# Side-chain changes in a minibinder against a bacterial four helix bundle protein

The target was a four helix bundle protein from bacteria.

Target sequence: MKKFDLHERLIDFAVQIIKITDNLKATKAGNHLSGQIVRSGTSPSLNYSEAQSAESRNDFIHKMSVVLKELRETHSCLKIILRAELYSKEELDLTVAIKENDELISIFVKSLETSRSKNK

Starting binder sequence: MKSIRELLEELKKSDKDEKLYKKVKEKAEENAELAEEGKIKKTIGGVSQRSFYTLIQLLYFPIKLGSPEERKAAIEDFIKMVEESEKQ

Modelled complex:
Amino acid sequence: MKKFDLHERLIDFAVQIIKITDNLKATKAGNHLSGQIVRSGTSPSLNYSEAQSAESRNDFIHKMSVVLKELRETHSCLKIILRAELYSKEELDLTVAIKENDELISIFVKSLETSRSKNK
Amino acid sequence: MKSIRELLEELKKSDKDEKLYKKVKEKAEENAELAEEGKIKKTIGGVSQRSFYTLIQLLYFPIKLGSPEERKAAIEDFIKMVEESEKQ
Repeated sequence: MKKFDLHERLIDFAVQIIKITDNLKATKAGNHLSGQIVRSGTSPSLNYSEAQSAESRNDFIHKMSVVLKELRETHSCLKIILRAELYSKEELDLTVAIKENDELISIFVKSLETSRSKNK
Repeated sequence: MKSIRELLEELKKSDKDEKLYKKVKEKAEENAELAEEGKIKKTIGGVSQRSFYTLIQLLYFPIKLGSPEERKAAIEDFIKMVEESEKQ
């Protein structure tokens, strides 16, 4: 197993999100956000897998942009869950996930900046 | 042994040198390990050493898919990230 494999890191994040959704309060808001965040939290690993097969710079940028969009959506959902107190277990679970989400966003922002390069 | 900045400078001058890119990755991975062990600065270029190594791995795609000018620009961005960290 590769210690610093990004695809594995995104899978671990998806699993972290799934575990959080398993413990959302069974309210209208909790059920709604559960469905949204499962989709947005698992989508990054799937889209990154496609980005690894990109055959052009523009294709790579597009696939990576989709990953970033999903990470930002997940980040917003986690903050809503935290502030609306929709999570039934330890608040630390959410803050750890938010911190990892922040780092993943930073990775994809900087990778896209590098891939777009100032020489358009 | 050469620093990550020195290796990036060499990579910038080359055109698709896979052996040199591998050395850059190995150095970034080593730095990520040392940072986890508390032996060197935790961050570089505004991100953790672990995240910086990930960004170096992702540099594969601009190198593979870009024009020579795009490859040089991508590598230069990493050199700037490292230089900014060294001045702080």

All structures and binding outcomes described here were computed, and none was measured.

(1) According to the model, Ser51Leu likely diminished binding greatly. In the starting design, Ser51 on binder helix 3 hydrogen-bonded to target Glu103 and lay against target Ile107. The mutant could not be placed reliably on the target. Leucine has no hydroxyl and needs more room, so lost bonding or crowding may have been responsible. The starting sequence remained the working design.

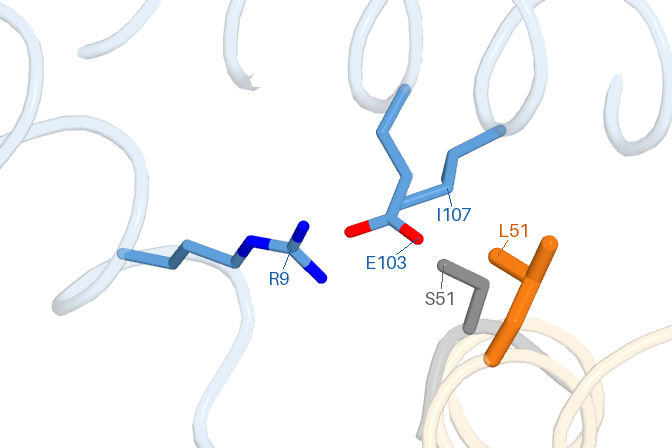
Ser51Leu is shown with the old side chain in gray, the new one in orange and target Arg9, Glu103 and Ile107 in blue. Only one of the repeated predictions is pictured each time, with dashes for its possible hydrogen bonds; the discussion ignores those that don't recur across predictions.

(2) The affinity of the Glu33Val/Ser51Tyr mutant was estimated to be lower than that of the working design. Glu33 on binder helix 2 had rested against target Phe4, and Ser51 had bonded to target Glu103. No dependable complex emerged. A second bulky replacement for Ser51 was consistent with a cramped site, but its effect could not be separated from that of Val33. Neither change was kept.

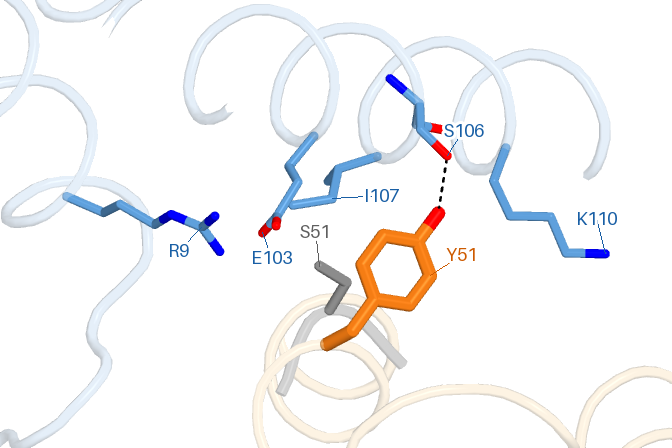
Ser51Tyr is shown with target Arg9, Glu103, Ser106, Ile107 and Lys110.

(3) For Glu36Lys, the prediction was weakened binding relative to the working design. Glu36 on binder helix 2 had formed a salt bridge with target Lys3 and touched target Phe4. Reversing its charge plausibly turned attraction into repulsion, although the mutant's position on the target was too uncertain to show this. Glu36 was retained.

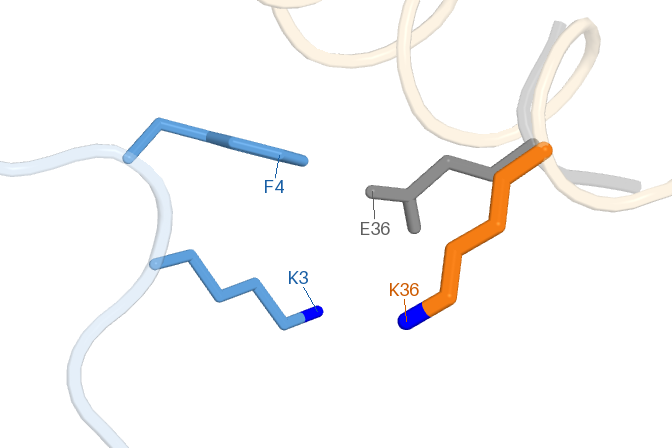
Glu36Lys is shown with target Lys3 and Phe4.

(4) Introduced into this binder, Glu36Asp was a large setback for predicted binding. The model found no trustworthy bound arrangement. Aspartate kept the negative charge but was one methylene shorter, which suggested that the contacts with target Lys3 and Phe4 depended on reach, and that charge alone was insufficient. The change was discarded.

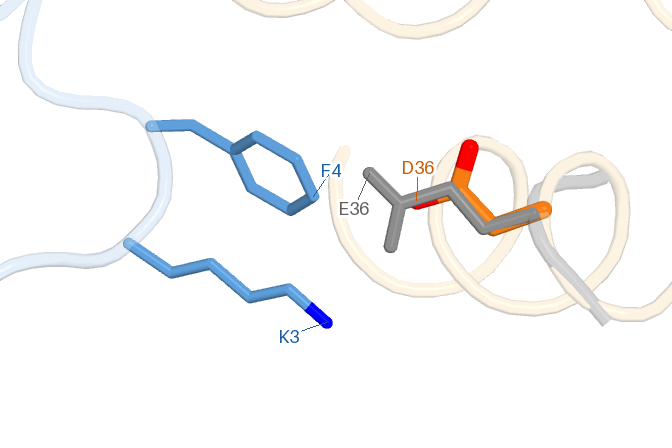
Glu36Asp is shown overlaid on the earlier design's pose, with target Lys3 and Phe4.

(5) After Ala32Trp/Glu33Gln, the computed affinity was much lower. Both original residues, on binder helix 2, had lain against target Phe4, and the mutant had no well-defined binding mode. Tryptophan may have crowded the phenyl ring, but the loss of charge at binder position 33 could also have contributed. The working design stayed as it was.

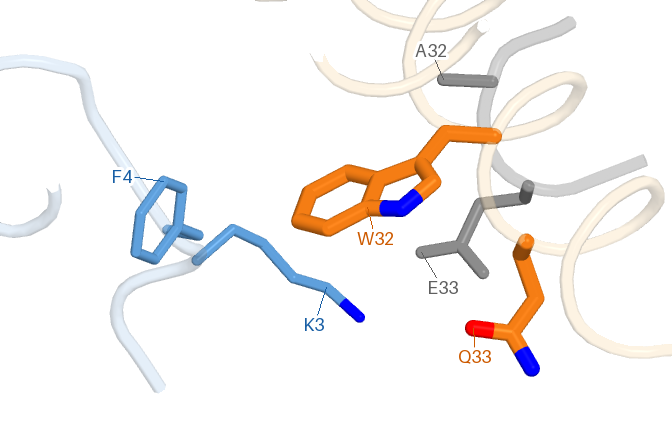
Ala32Trp/Glu33Gln is shown with target Lys3 and Phe4.

(6) The model indicated that Pro62Glu likely enhanced binding. Pro62 on binder helix 3 had touched target Ser115. Glutamate kept that contact, added a hydrogen bond to the same serine and formed a salt bridge with target Arg57. Elsewhere, binder Asp77 met target Thr114, while binder Ser51 lost its bond to target Glu103. The gain may have come from the new polar contacts or from removing proline, which tends to distort helices. This mutant became the working design.

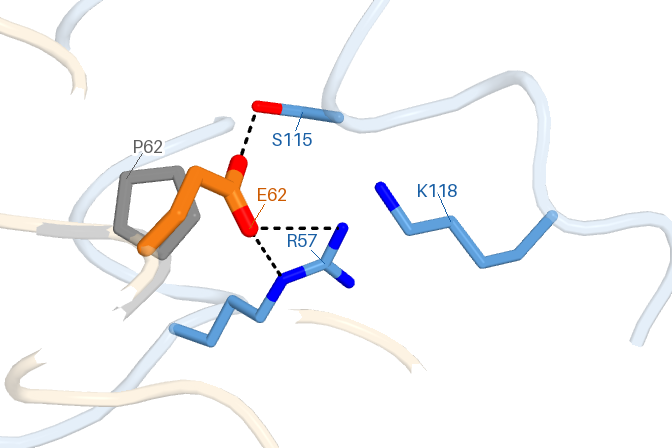
Pro62Glu is shown with target Arg57, Ser115 and Lys118.

(7) The Ile4Leu/Ala32Leu mutant was estimated to have higher affinity than the working design. Position 4 on binder helix 1 made no consistent target contact with either side chain. Binder Leu32, like alanine, lay against target Phe4, but offered the ring more nonpolar surface. Binder Arg50, Glu70 and Asp77 lost contact with target Phe4, Lys118 and Thr114, respectively. Better coverage of the ring was a plausible explanation, though an effect of Leu4 on the binder's fold could not be excluded. Both changes were carried forward.

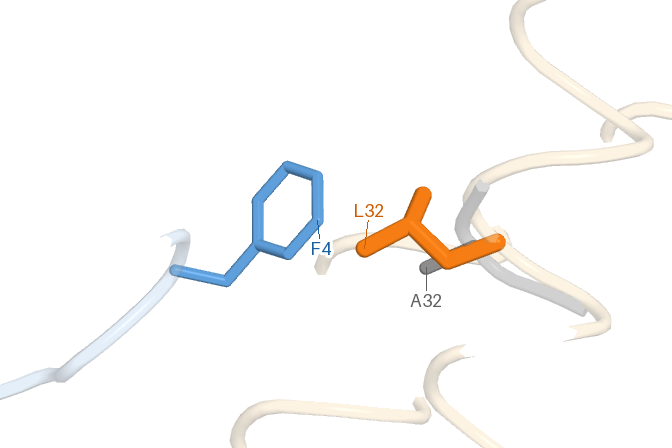
Ala32Leu is shown with target Phe4.

(8) For Leu32Val/Leu55Trp, the model's call was greatly weakened binding. Binder Val32 still touched target Phe4. Leu55 on binder helix 3 had rested on target Lys110 and Ser111, whereas tryptophan met Lys110 and Ile107 and hydrogen-bonded to the latter's backbone. Binder Arg50 shifted from target Arg9 to Phe4, and binder Gln57 bonded to the Phe4 backbone. The large indole may have unsettled the fit, or valine may have covered the ring less well. Both changes were dropped.

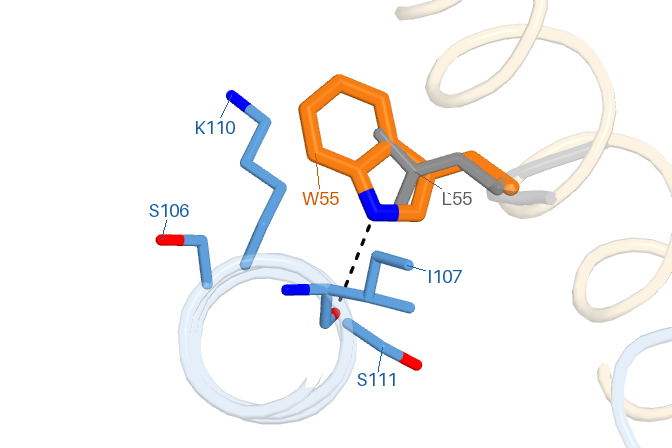
Leu55Trp is shown with target Ser106, Ile107, Lys110 and Ser111.

(9) Introduced alone, Leu55Asp was a major setback for modelled binding. Aspartate replaced leucine's packing against target Lys110 and Ser111 with a salt bridge to Lys110. Binder Gln57 gained bonds to the target backbone at Phe4 and Leu6, and binder Phe61 reached target Tyr48. However, binder Leu58 lost target Tyr48 and Met64, and binder Arg50 lost its packing with target Arg9. The added polar contacts apparently could not compensate for disturbed nonpolar packing, and Leu55 was retained.

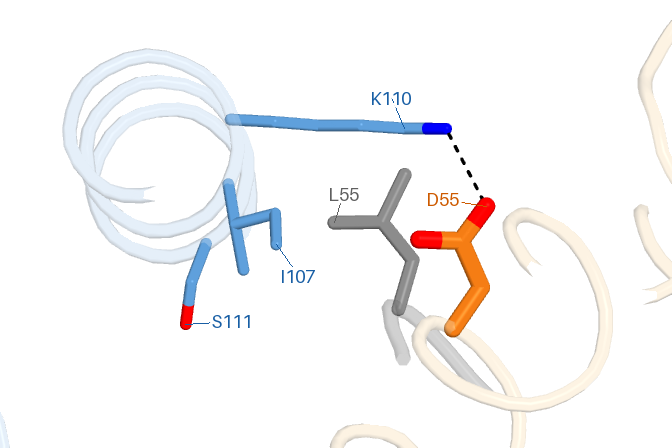
Leu55Asp is shown with target Ile107, Lys110 and Ser111.

(10) After Leu58Phe/Leu65Ile, the expected affinity was far lower. On binder helix 3, Leu58 had occupied a hydrophobic patch formed by target Leu6, Tyr48 and Met64, while Leu65 had lain along target Glu55, Ser56, Arg57 and Phe60. The mutant's placement was unreliable. Either the larger ring or isoleucine's branching near the backbone could have spoiled the fit, and neither was adopted.

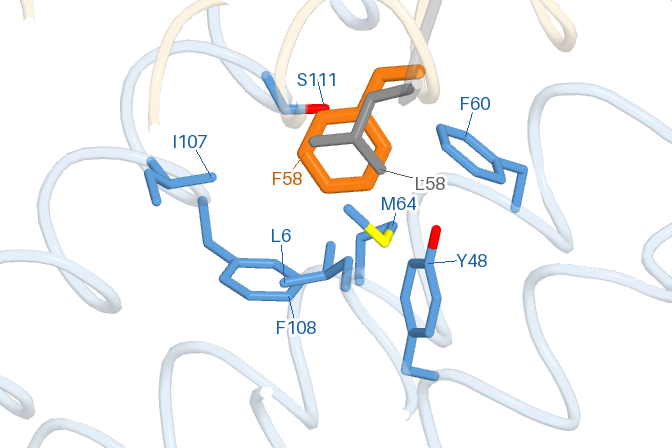
Leu58Phe is shown with target Leu6, Tyr48, Phe60, Met64, Ile107, Phe108 and Ser111.

(11) By the model's account, Leu58Met likely reduced binding sharply. Methionine kept contact with target Leu6 and Met64 and reached target Ile107, Phe108 and Ser111, but lost Tyr48. Touching more residues therefore did not amount to a better fit. The patch seemed to prefer compact, branched leucine to a flexible chain that is costlier to hold still. The change was rejected.

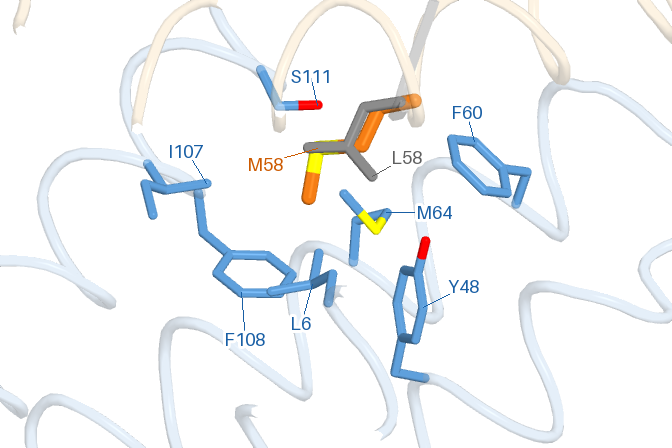
Leu58Met is shown with target Leu6, Tyr48, Phe60, Met64, Ile107, Phe108 and Ser111.

(12) The affinity of the Glu70Ile/Ala74Leu mutant was estimated to be far below that of the working design. Glu70 on binder helix 4 had formed a salt bridge with target Arg57; isoleucine touched Arg57 and Lys118 but could pair with neither charge. Binder Leu74 reached target Thr114, where alanine had made no lasting contact. Binder Thr54 gained a bond to target Arg9, and binder Leu55 lost target Ser111. The missing salt bridge was a plausible cause, but neither change was tested alone. Both were discarded.

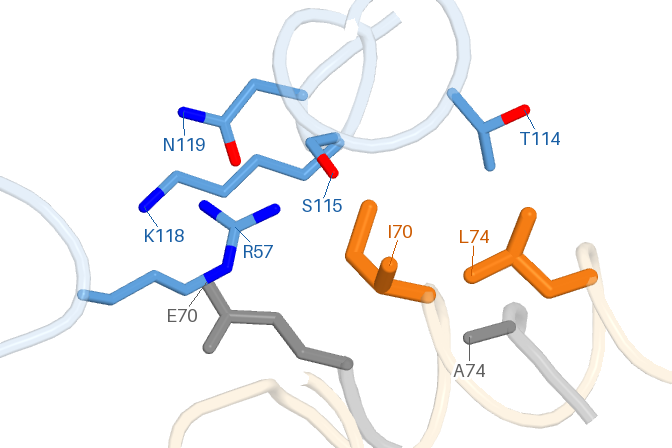
Glu70Ile/Ala74Leu is shown with target Arg57, Thr114, Ser115, Lys118 and Asn119.

(13) For Thr54Asn, the prediction was greatly improved binding relative to the working design. On binder helix 3, asparagine preserved threonine's packing against target Leu6 and Ile107 and added hydrogen bonds to target Arg9 and the Phe4 backbone. Binder Ser51 also bonded to target Arg9, binder Gln57 bonded to the target Leu6 backbone, and binder Val47 met target Lys110. The amide, which donates and accepts hydrogen bonds at a longer reach than threonine's hydroxyl, probably organized a polar network without sacrificing packing. The change entered the working design.

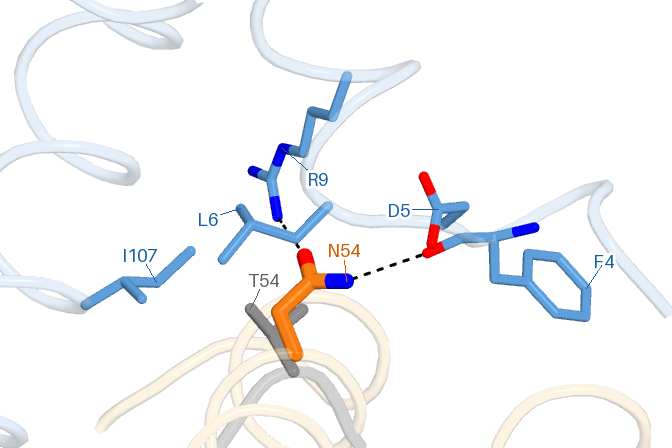
Thr54Asn is shown with target Phe4, Asp5, Leu6, Arg9 and Ile107.

(14) Introduced into this design, Glu62Asn was roughly neutral for predicted binding. Asparagine kept the hydrogen bond to target Ser115 but gave up the packing against it and the salt bridge with target Arg57. Binder Leu58 gained contact with target Ser111. The salt bridge from position 62 thus appeared dispensable in this background. Glu62 stayed in place.

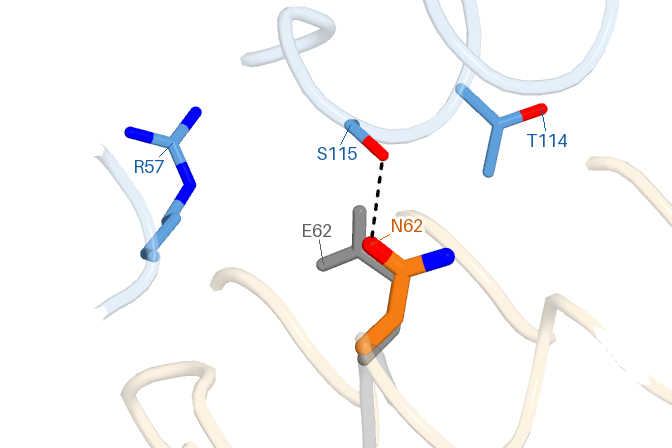
Glu62Asn is shown with target Arg57, Thr114 and Ser115.

(15) After Glu29Lys/Glu62Arg, the computed affinity was about the same. Lys29 on binder helix 2 lay against target Phe4 as glutamate had, presumably through its aliphatic stem. Binder Arg62 lost the contacts with target Arg57 and Ser115 and only grazed Lys110 and Ser111, while binder Leu55 lost target Ser111. The contacts did not explain why these losses were tolerated. Neither change was carried forward.

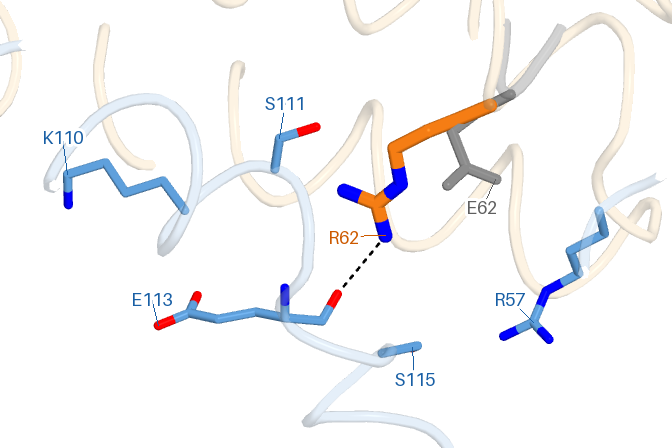
Glu62Arg is shown with target Arg57, Lys110, Ser111, Glu113 and Ser115.

(16) From the model's output, Glu62Gln likely had no appreciable effect on binding. Glutamine exchanged the contacts with target Arg57 and Ser115 for a hydrogen bond to the target Ser111 backbone and packing against target Thr114. Such tolerance of different charges and partners suggested that the earlier gain at binder position 62 owed more to replacing proline than to any particular contact. The working design was unchanged.

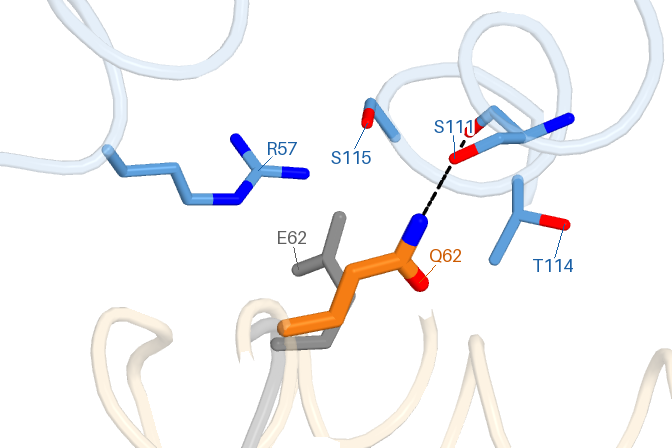
Glu62Gln is shown with target Arg57, Ser111, Thr114 and Ser115.

(17) The affinity of the single Leu58Phe mutant was estimated to be much lower than that of the working design. Phenylalanine retained target Leu6, Tyr48 and Met64 and also reached target Phe60, Ile107, Phe108 and Ser111. Binder Gln57 gained packing against target Leu6, while binder Leu65 lost target Phe60. As with methionine, broader contact accompanied a poorer result, suggesting that shape mattered more than hydrophobic bulk. Leu58 was retained.

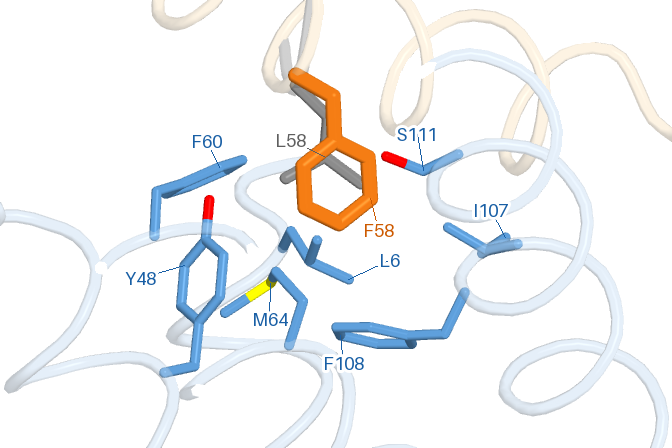
Leu58Phe is shown with target Leu6, Tyr48, Phe60, Met64, Ile107, Phe108 and Ser111.

The best design overall was mutant 13, which carried Ile4Leu/Ala32Leu/Thr54Asn/Pro62Glu. It was predicted to bind far better than the starting design, and its interface was modelled with confidence.

Final binder sequence: MKSLRELLEELKKSDKDEKLYKKVKEKAEENLELAEEGKIKKTIGGVSQRSFYNLIQLLYFEIKLGSPEERKAAIEDFIKMVEESEKQ

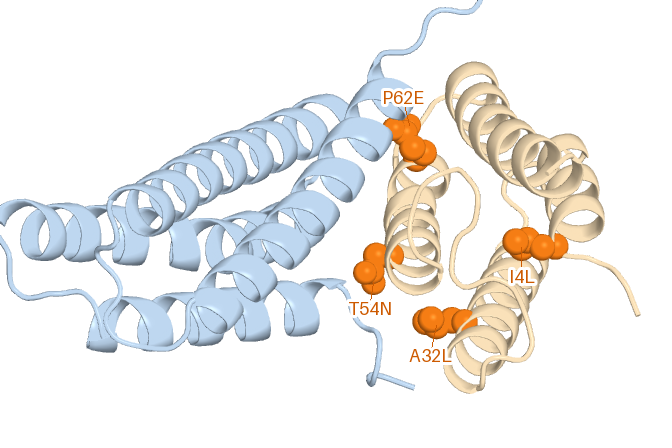
The final complex is shown with the target in pale blue, the binder in pale orange and the side chains that differ from the start as orange spheres.

The predictions favored a binder whose helix 3 combined closely fitted nonpolar side chains with a compact polar network. Leucine was preferred at binder position 58, against target Leu6, Tyr48 and Met64, and at position 55, against target Ile107, Lys110 and Ser111. Binder Phe61 and Leu65 extended this surface around target Phe60, though neither was varied alone. Asparagine at binder position 54 gave the clearest gain, bonding to target Arg9 and the Phe4 backbone, and a small serine suited position 51, beside target Arg9 and Glu103.

On the flanks, the favored binder surrounded target Phe4 with helix 2 side chains, including Leu32, and presented Glu36 to target Lys3 and Glu70 to target Arg57; the evidence for Leu32 and Glu70 came only from paired changes. Binder position 62 accepted every polar residue tried. The predictions argued against proline at 62, bulk at 51, a shorter or positive side chain at 36, aspartate at 55, and methionine or phenylalanine at 58. Less directly, they also disfavored tryptophan at binder positions 32 and 55.